A tyrosine on a helix of the CoA-binding domain-containing protein offers its aromatic ring to a nanobody, at a site that also includes lysines, prolines and a hydrophobic helical stretch. All structures and binding outcomes here are model predictions, and none is an experimental measurement.

Target sequence: MTTLDPIDQFLQGNVFAVVGASDNRQKYGNKVLMAYLKSGYRAIPVNPTADEIEGQVVYPNLSAIAEPVHGVSVITPPSVTEKVVREAIDLGIQHIWLQPGAESETAIRIAQEAGVEMLHSGPCLLVALALR

Starting nanobody: QVQLQESGGGLVQAGGSLRLSCTVSGRDENTIIEGWFRQAAGKGREFVAAMIYPINFNYHTDSVKGRFTISKDSAKNTMYLQMNSLKPEDTAVYYCAHLGEDDLDSEEGIFKNWGQGTQVTVSS

The predicted pose of the binder on its target:
Amino acid sequence: MTTLDPIDQFLQGNVFAVVGASDNRQKYGNKVLMAYLKSGYRAIPVNPTADEIEGQVVYPNLSAIAEPVHGVSVITPPSVTEKVVREAIDLGIQHIWLQPGAESETAIRIAQEAGVEMLHSGPCLLVALALR
Amino acid sequence: QVQLQESGGGLVQAGGSLRLSCTVSGRDENTIIEGWFRQAAGKGREFVAAMIYPINFNYHTDSVKGRFTISKDSAKNTMYLQMNSLKPEDTAVYYCAHLGEDDLDSEEGIFKNWGQGTQVTVSS
């Protein structure tokens, strides 16, 4: 079998948005952003109020990002996750990864109906990178 | 230096229960993640359950939700995996692991601190 595992498939892209990124190094949204950056990926923090996080320009939402985004990692409360997932689908983003604590049954169903590839309920990004 | 010791593995019939324990010592930094992983014969190591400390959140892979529960007893520096309604496909070597903030800053790897593993065998 030569089919890539879903996490390997997600990580084949080169531009990722991190929705819920934080400039507070104690918060999980900071850990996720840093894990992408330290692994050599281009990672774009998305946060409604910050201007810069870990040397990266911050955008207030996915729609504000002027370049194509391969995949989105979501670190938001479930009700916010639903809005983020709808925005990503409207933008034509094909890969979404809900980090632990962000999962919403509604968001998962919406992504399934739209044919978007979504990772959820499995290892988080940090765990996935540790297993490689 | 973090040291992890697993215990509680064994042979059990399908439908049975086991509780795994992982004693974690030598923490000298803030913990980010502690968790349970398993490796069935001839397969890669896979995620089972984890505690994510920065968001105070425990979560489990879909195949074990409702059957397995991760928990901790901070007074004993012990993490647990309660495994109920066991199935033959749960047969594996179970490992506990620890990720601290210094590990995340390393370029070599994220999970460096693993226990030696404990065998769980579920017979039909």

Residues are numbered sequentially along each chain, not by an antibody scheme. That tyrosine, target Y28, initially meets the binder's CDR2 loop. CDR3 forms salt bridges with target K31 and K38, while CDR1, CDR3 and framework residues cover the hydrophobic stretch from target L126 to L131. Each mutant is made from the best design so far and compared with it, and a mutation is carried forward only if it improves on that design.

## Mutant 1: I110E

Binder I110, in CDR3, rests against target L129 and A130. What does I110E do?

Result: The modelled interface deteriorates, and no reliable pose emerges. A likely reason is that these nonpolar target side chains cannot compensate a charged glutamate for the water it sheds.

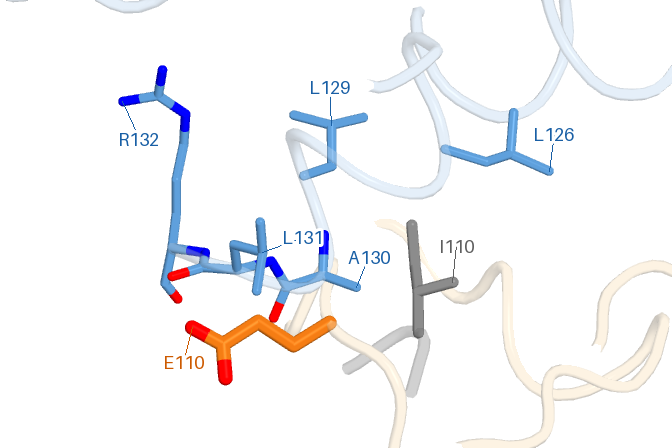
I110E laid onto the earlier pose near target L129 and A130, with the old side chain gray, the new one orange and target residues blue. Throughout, dashed lines are the polar contacts of just the one model drawn; some don't hold up in repeat predictions, and the text doesn't count them.

## Mutant 2: I55A

In CDR2, binder I55 lies against target Y28. What happens when I55A shortens it?

Result: The mutation is predicted to destabilize the complex greatly. The binder's placement becomes uncertain, and alanine's single methyl group is probably too small to cover the tyrosine ring.

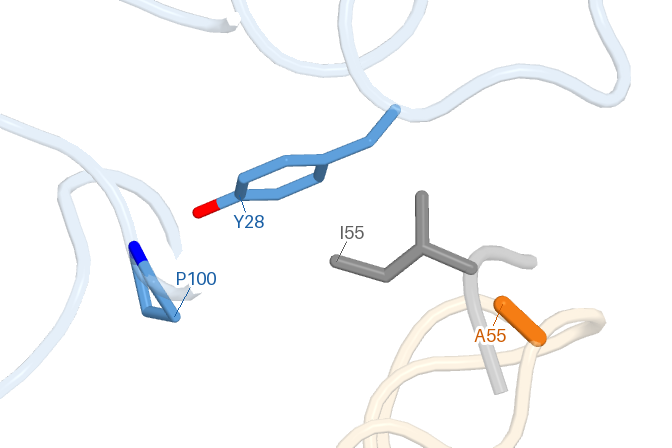
I55A beside target Y28 and P100.

## Mutant 3: F57A

Binder F57, also in CDR2, covers target P100 and G101. How does F57A fare?

Result: The modelled interface deteriorates. Alanine keeps no consistent contact with the target. Other contacts rearrange, with binder I55 reaching target P100 and binder I52 trading target Y28 for C124, but this apparently does not replace the ring's packing against proline.

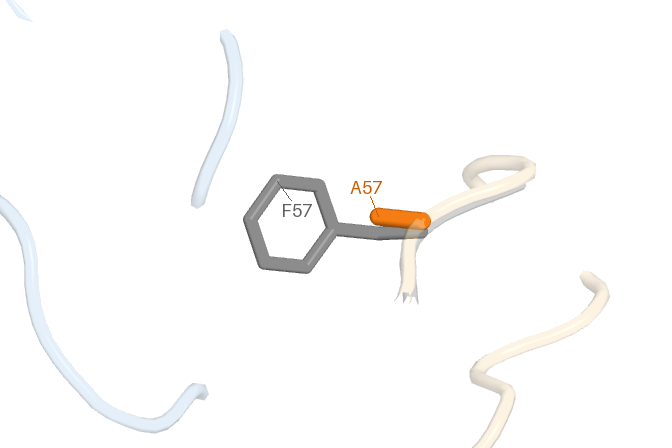
F57A, with the old binder laid onto the new pose and no target residue close enough to draw.

## Mutant 4: I32T

Binder I32, in CDR1, leans on target K31. What follows from I32T?

Result: The modelled interface deteriorates sharply, leaving no dependable pose. Lysine has a hydrocarbon stem beneath its charge, and the smaller, more polar threonine may cover it less well.

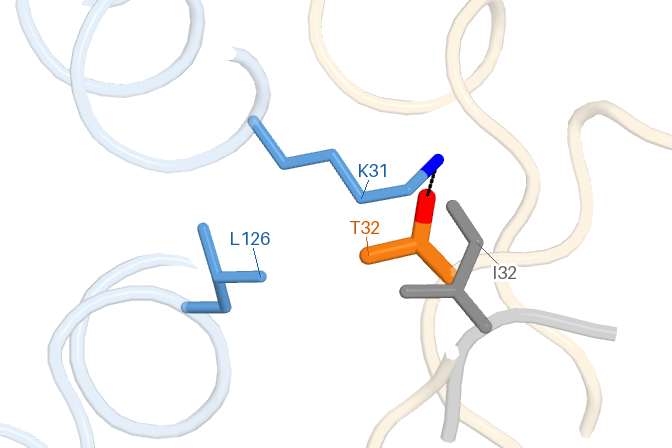
I32T with target K31 and L126.

## Mutant 5: I55W

What if I55W puts a large aromatic side chain on the binder next to target Y28?

Result: Strong destabilization of the complex is predicted. The mutant cannot be placed with confidence, so the cause is an inference: tryptophan's fused rings may be too bulky for the space isoleucine occupies.

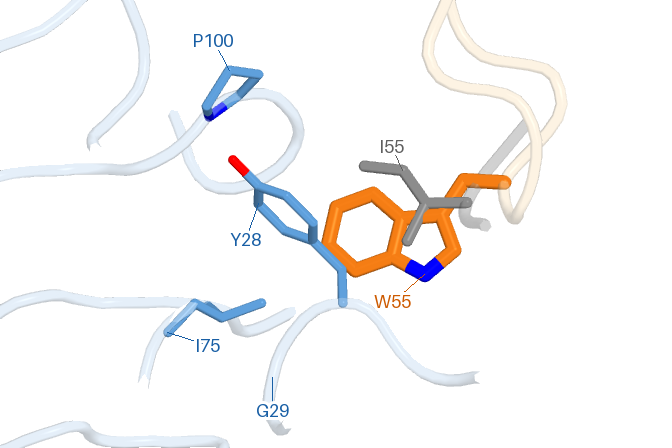
I55W laid onto the earlier pose, among target Y28, G29, I75 and P100.

## Mutant 6: Y59W

Binder Y59, in CDR2, touches target P100 and hydrogen-bonds to the backbone of target C124. What is the effect of Y59W?

Result: It is predicted to destabilize the complex. Tryptophan bonds to the backbone of target G122 instead and lies across target G122, P123, C124 and V127. Elsewhere, binder E101 gains a hydrogen bond to target Q26, but binder D105 loses its salt bridge to target K38. The rearrangement seems to cost more than the new contacts return.

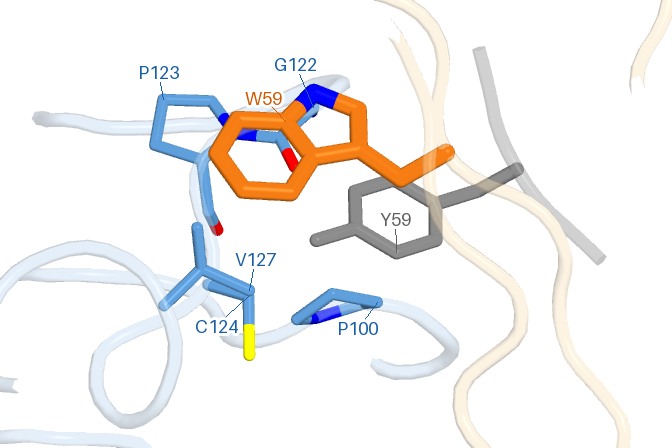
Y59W with target P100, G122, P123, C124 and V127.

## Mutant 7: I55M

How does I55M, a flexible hydrophobic replacement on the binder, suit target Y28?

Result: The modelled interface deteriorates, with no trustworthy pose to inspect. Methionine is close to isoleucine in size, which suggests that shape or rigidity also matters here.

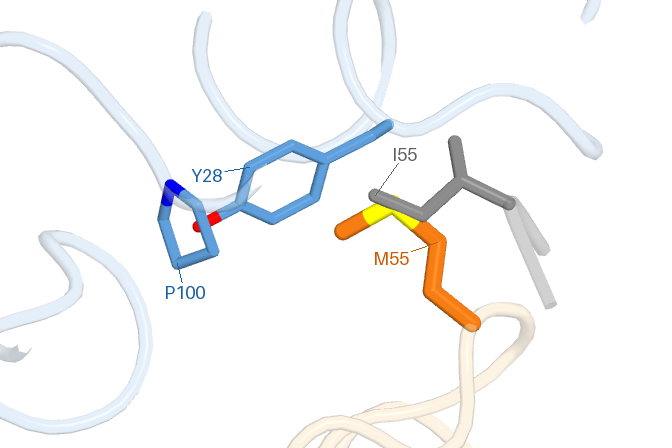
I55M near target Y28 and P100.

## Mutant 8: I32Q

I32Q gives the binder a longer side chain with an amide tip opposite target K31. How does the complex respond?

Result: The mutation is predicted to destabilize it severely, and the pose is unresolved. Both polar replacements fare badly despite their different lengths, pointing to a need for hydrophobic packing at this position.

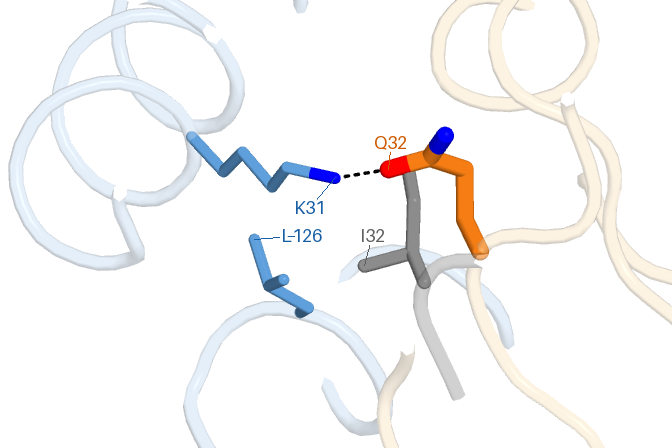
I32Q beside target K31 and L126.

## Mutant 9: Y59V

What happens when Y59V removes the ring and hydroxyl of binder Y59?

Result: The modelled interface deteriorates. Valine still touches target P100 but cannot hydrogen-bond to the backbone of target C124. A new bond from binder K65 to the backbone of target S121 apparently does not compensate. Both replacements of Y59 lose its original hydrogen bond, which may explain the preference for tyrosine.

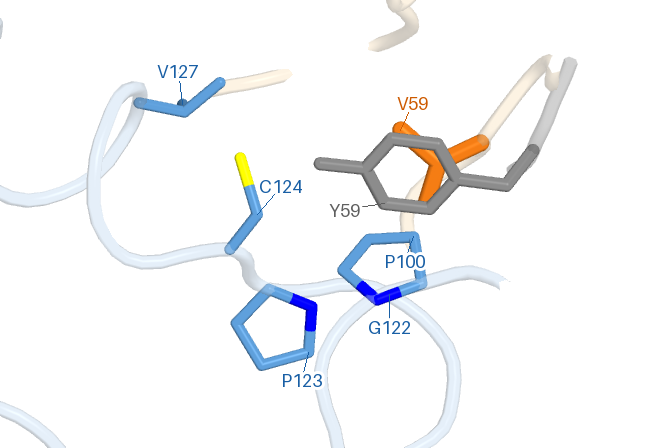
Y59V with target P100, G122, P123, C124 and V127.

## Mutant 10: L99W

Binder L99, in CDR3, meets target L126. What does enlarging it with L99W do?

Result: The mutation is predicted to destabilize the complex. No clear pose is found, but a broad, rigid indole may fit poorly where two leucines met.

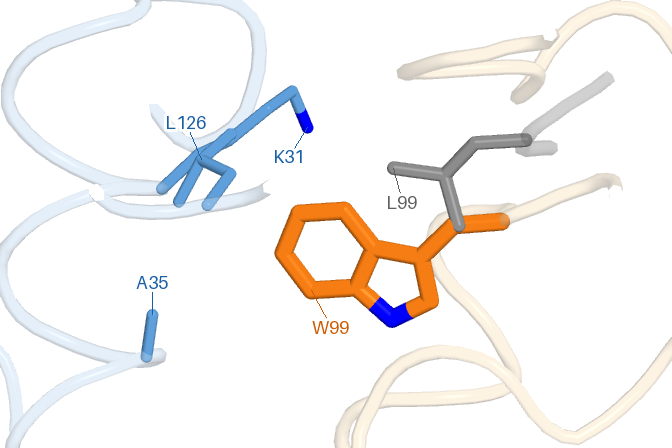
L99W near target K31, A35 and L126.

## Mutant 11: L99V

And if L99V makes the same binder residue smaller?

Result: The modelled interface deteriorates greatly, again without a reliable pose. Valine is shorter and branches next to the backbone, so it may miss target L126 or alter the shape of CDR3.

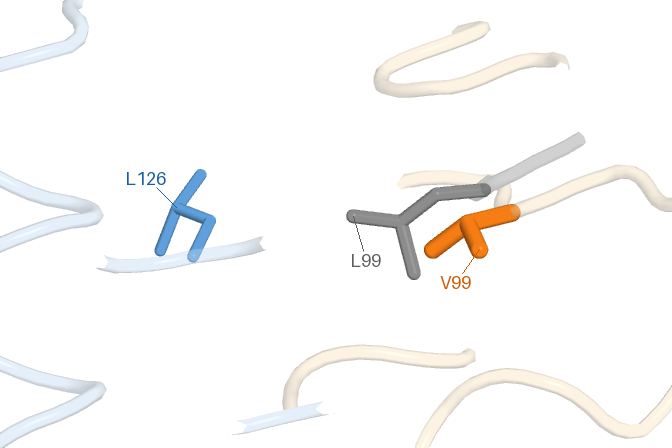
L99V with target L126.

## Mutant 12: D105Y

Binder D105, in CDR3, holds target K38 through a salt bridge and a backbone hydrogen bond. What comes of D105Y?

Result: The modelled interface improves, and this mutant becomes the best design so far. In place of the old bonds, tyrosine packs against target R25 and M34 and hydrogen-bonds to target N30 and the backbone of R25. The pose shifts: binder I52 leaves target Y28 for C124 and V127, and binder I55 adds target P100. Packing combined with hydrogen bonding plausibly outweighs the lost charge pair.

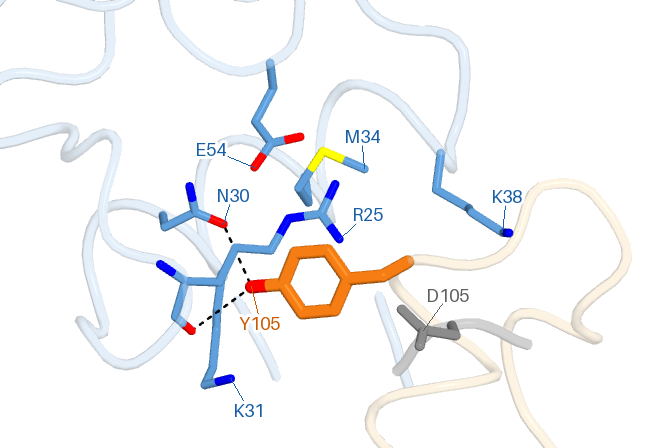
D105Y among target R25, N30, K31, M34 and K38.

## Mutant 13: I55F

With D105Y in place, binder I55 touches target Y28 and P100. What does I55F change?

Result: The modelled interface holds about level, so isoleucine stays. Phenylalanine keeps both contacts, and binder F47 gains one with target L131. A single ring seems an acceptable size and shape, although the other mutations at this position were made before the pose shifted.

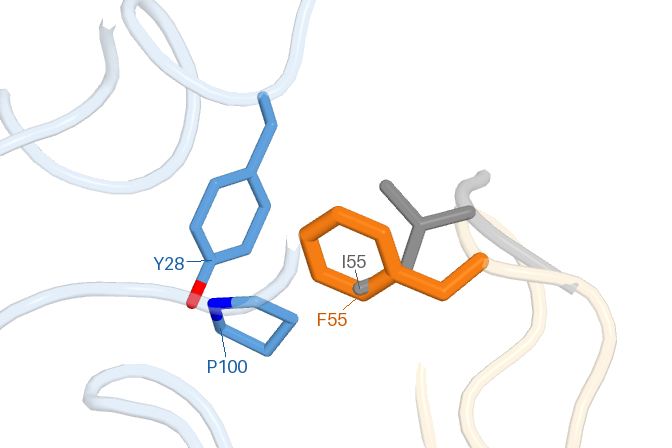
I55F beside target Y28 and P100.

## Mutant 14: D103N

Binder D103, in CDR3, only grazes target K38. How does neutralizing it with D103N turn out?

Result: The mutation is predicted to destabilize the complex. Asparagine makes no lasting target contact, while binder I110 gains one with target A35. These contacts do not explain the outcome, though weaker long-range attraction to the target's lysines is possible.

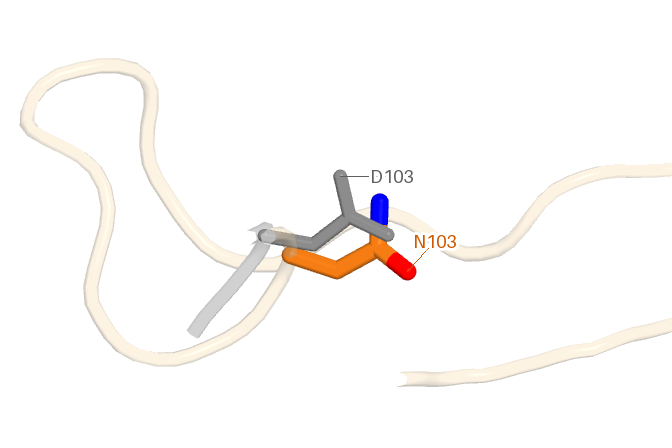
D103N, with no target residue near enough to draw.

## Mutant 15: L99K

In the current pose, binder L99 sits against target A130. What does L99K do there?

Result: The modelled interface deteriorates steeply, and the binder has no well-defined placement. Lysine probably brings an unpaired charge into a nonpolar contact.

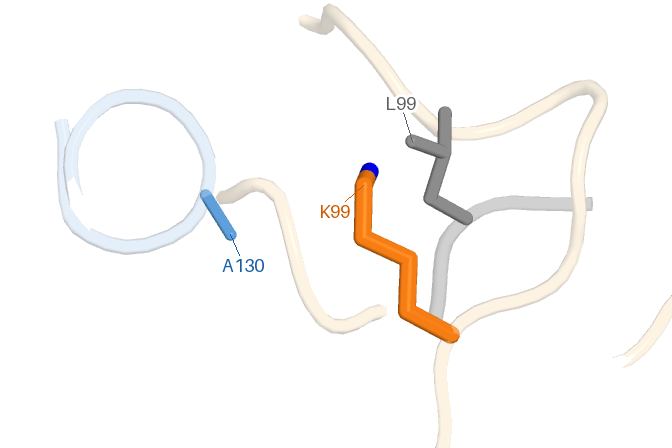
L99K with target A130.

## Mutant 16: G109V

Binder G109, in CDR3, makes only glancing contact with target K38. What happens when G109V adds a side chain?

Result: The mutation is predicted to stabilize the complex, and it joins D105Y in the best design so far. Valine packs against target K38 and A130, and binder F111 gains a backbone-to-backbone hydrogen bond with A130. Binder S106 loses a backbone hydrogen bond to target K38, and binder I52 leaves target V127. Valine appears to fill a gap well enough to outweigh those losses.

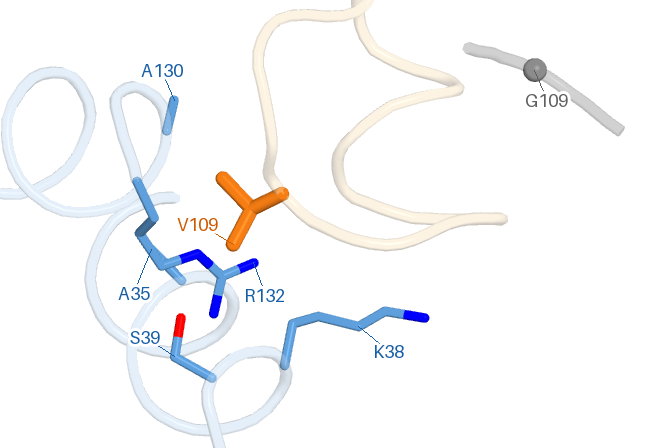
G109V, with the old binder laid onto the new pose, near target A35, K38, S39, A130 and R132.

## Mutant 17: L99I

In the D105Y/G109V binder, what is the effect of L99I, which swaps leucine for its isomer?

Result: A large destabilization of the complex is predicted. Isoleucine scarcely reaches target A130. Binder Y105 and F111 lose their hydrogen bonds to the backbones of target R25 and A130, respectively, and binder Y59 parts from target P123. As with valine, branching next to the backbone may disturb how CDR3 sits.

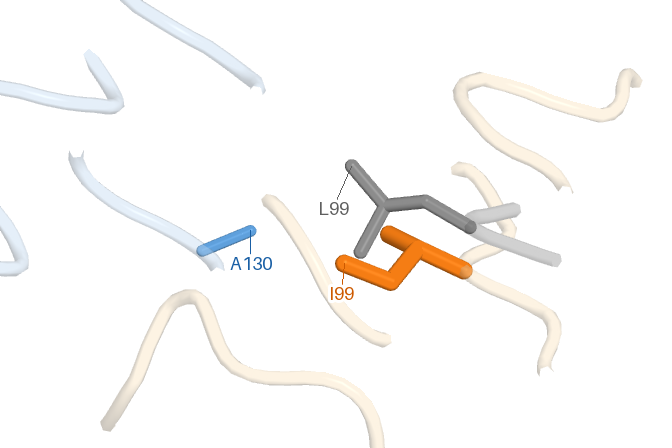
L99I beside target A130.

## Mutant 18: I33L

Binder I33, in CDR1, contacts target L126 and V127. How does the reverse swap, I33L, fare?

Result: Predicted stability is essentially unchanged, and the mutation is not kept. Leucine retains target V127 but loses L126, and binder L99 loses target A130. The contacts do not show why these losses cost so little.

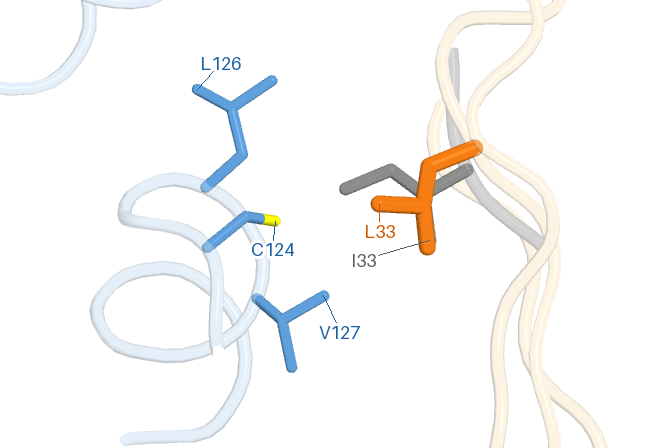
I33L with target C124, L126 and V127.

## What this target wants

The best design overall is D105Y/G109V. Its modelled interface improves greatly on the starting one and is predicted with confidence.

Final sequence: QVQLQESGGGLVQAGGSLRLSCTVSGRDENTIIEGWFRQAAGKGREFVAAMIYPINFNYHTDSVKGRFTISKDSAKNTMYLQMNSLKPEDTAVYYCAHLGEDDLYSEEVIFKNWGQGTQVTVSS

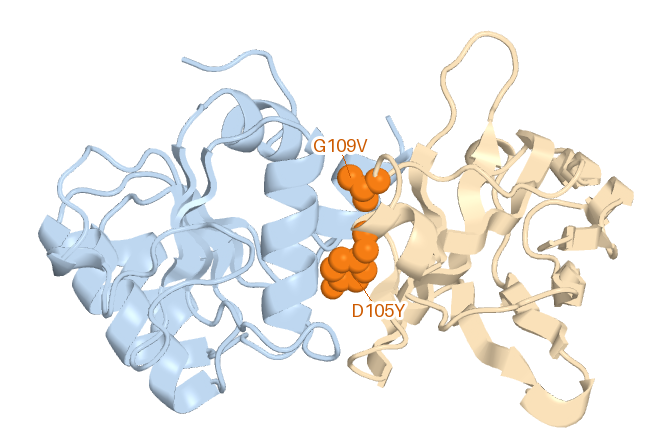
The final complex, with the target pale blue, the binder pale orange and the D105Y/G109V side chains as orange spheres.

The predictions favor closely fitted hydrophobic packing, supported by hydrogen bonds to the target's backbone. In CDR1, that means isoleucine at binder position 32 against target K31, and isoleucine or leucine at 33 against target V127. In CDR2, it means isoleucine or phenylalanine at 55 against target Y28 and P100, phenylalanine at 57 on target P100, and tyrosine at 59 reaching the backbone of target C124.

In CDR3, the predictions favor leucine at 99, aspartate at 103, tyrosine at 105 against target R25, N30 and M34, and valine at 109 against target K38 and A130. The final model also pairs binder E101 with target K31 and sets binder F37, F47, F111 and W114 along the hydrophobic stretch, though no mutant tests these residues.

The changes to avoid, by these predictions, are polar side chains at binder position 32, lysine at 99, glutamate at 110, and loss of the ring at 57 or the charge at 103. Hydrophobicity alone is not enough: very small, very bulky or flexible side chains at 55 are disfavored, as are tryptophan and valine at 59 and even leucine's closest relatives at 99.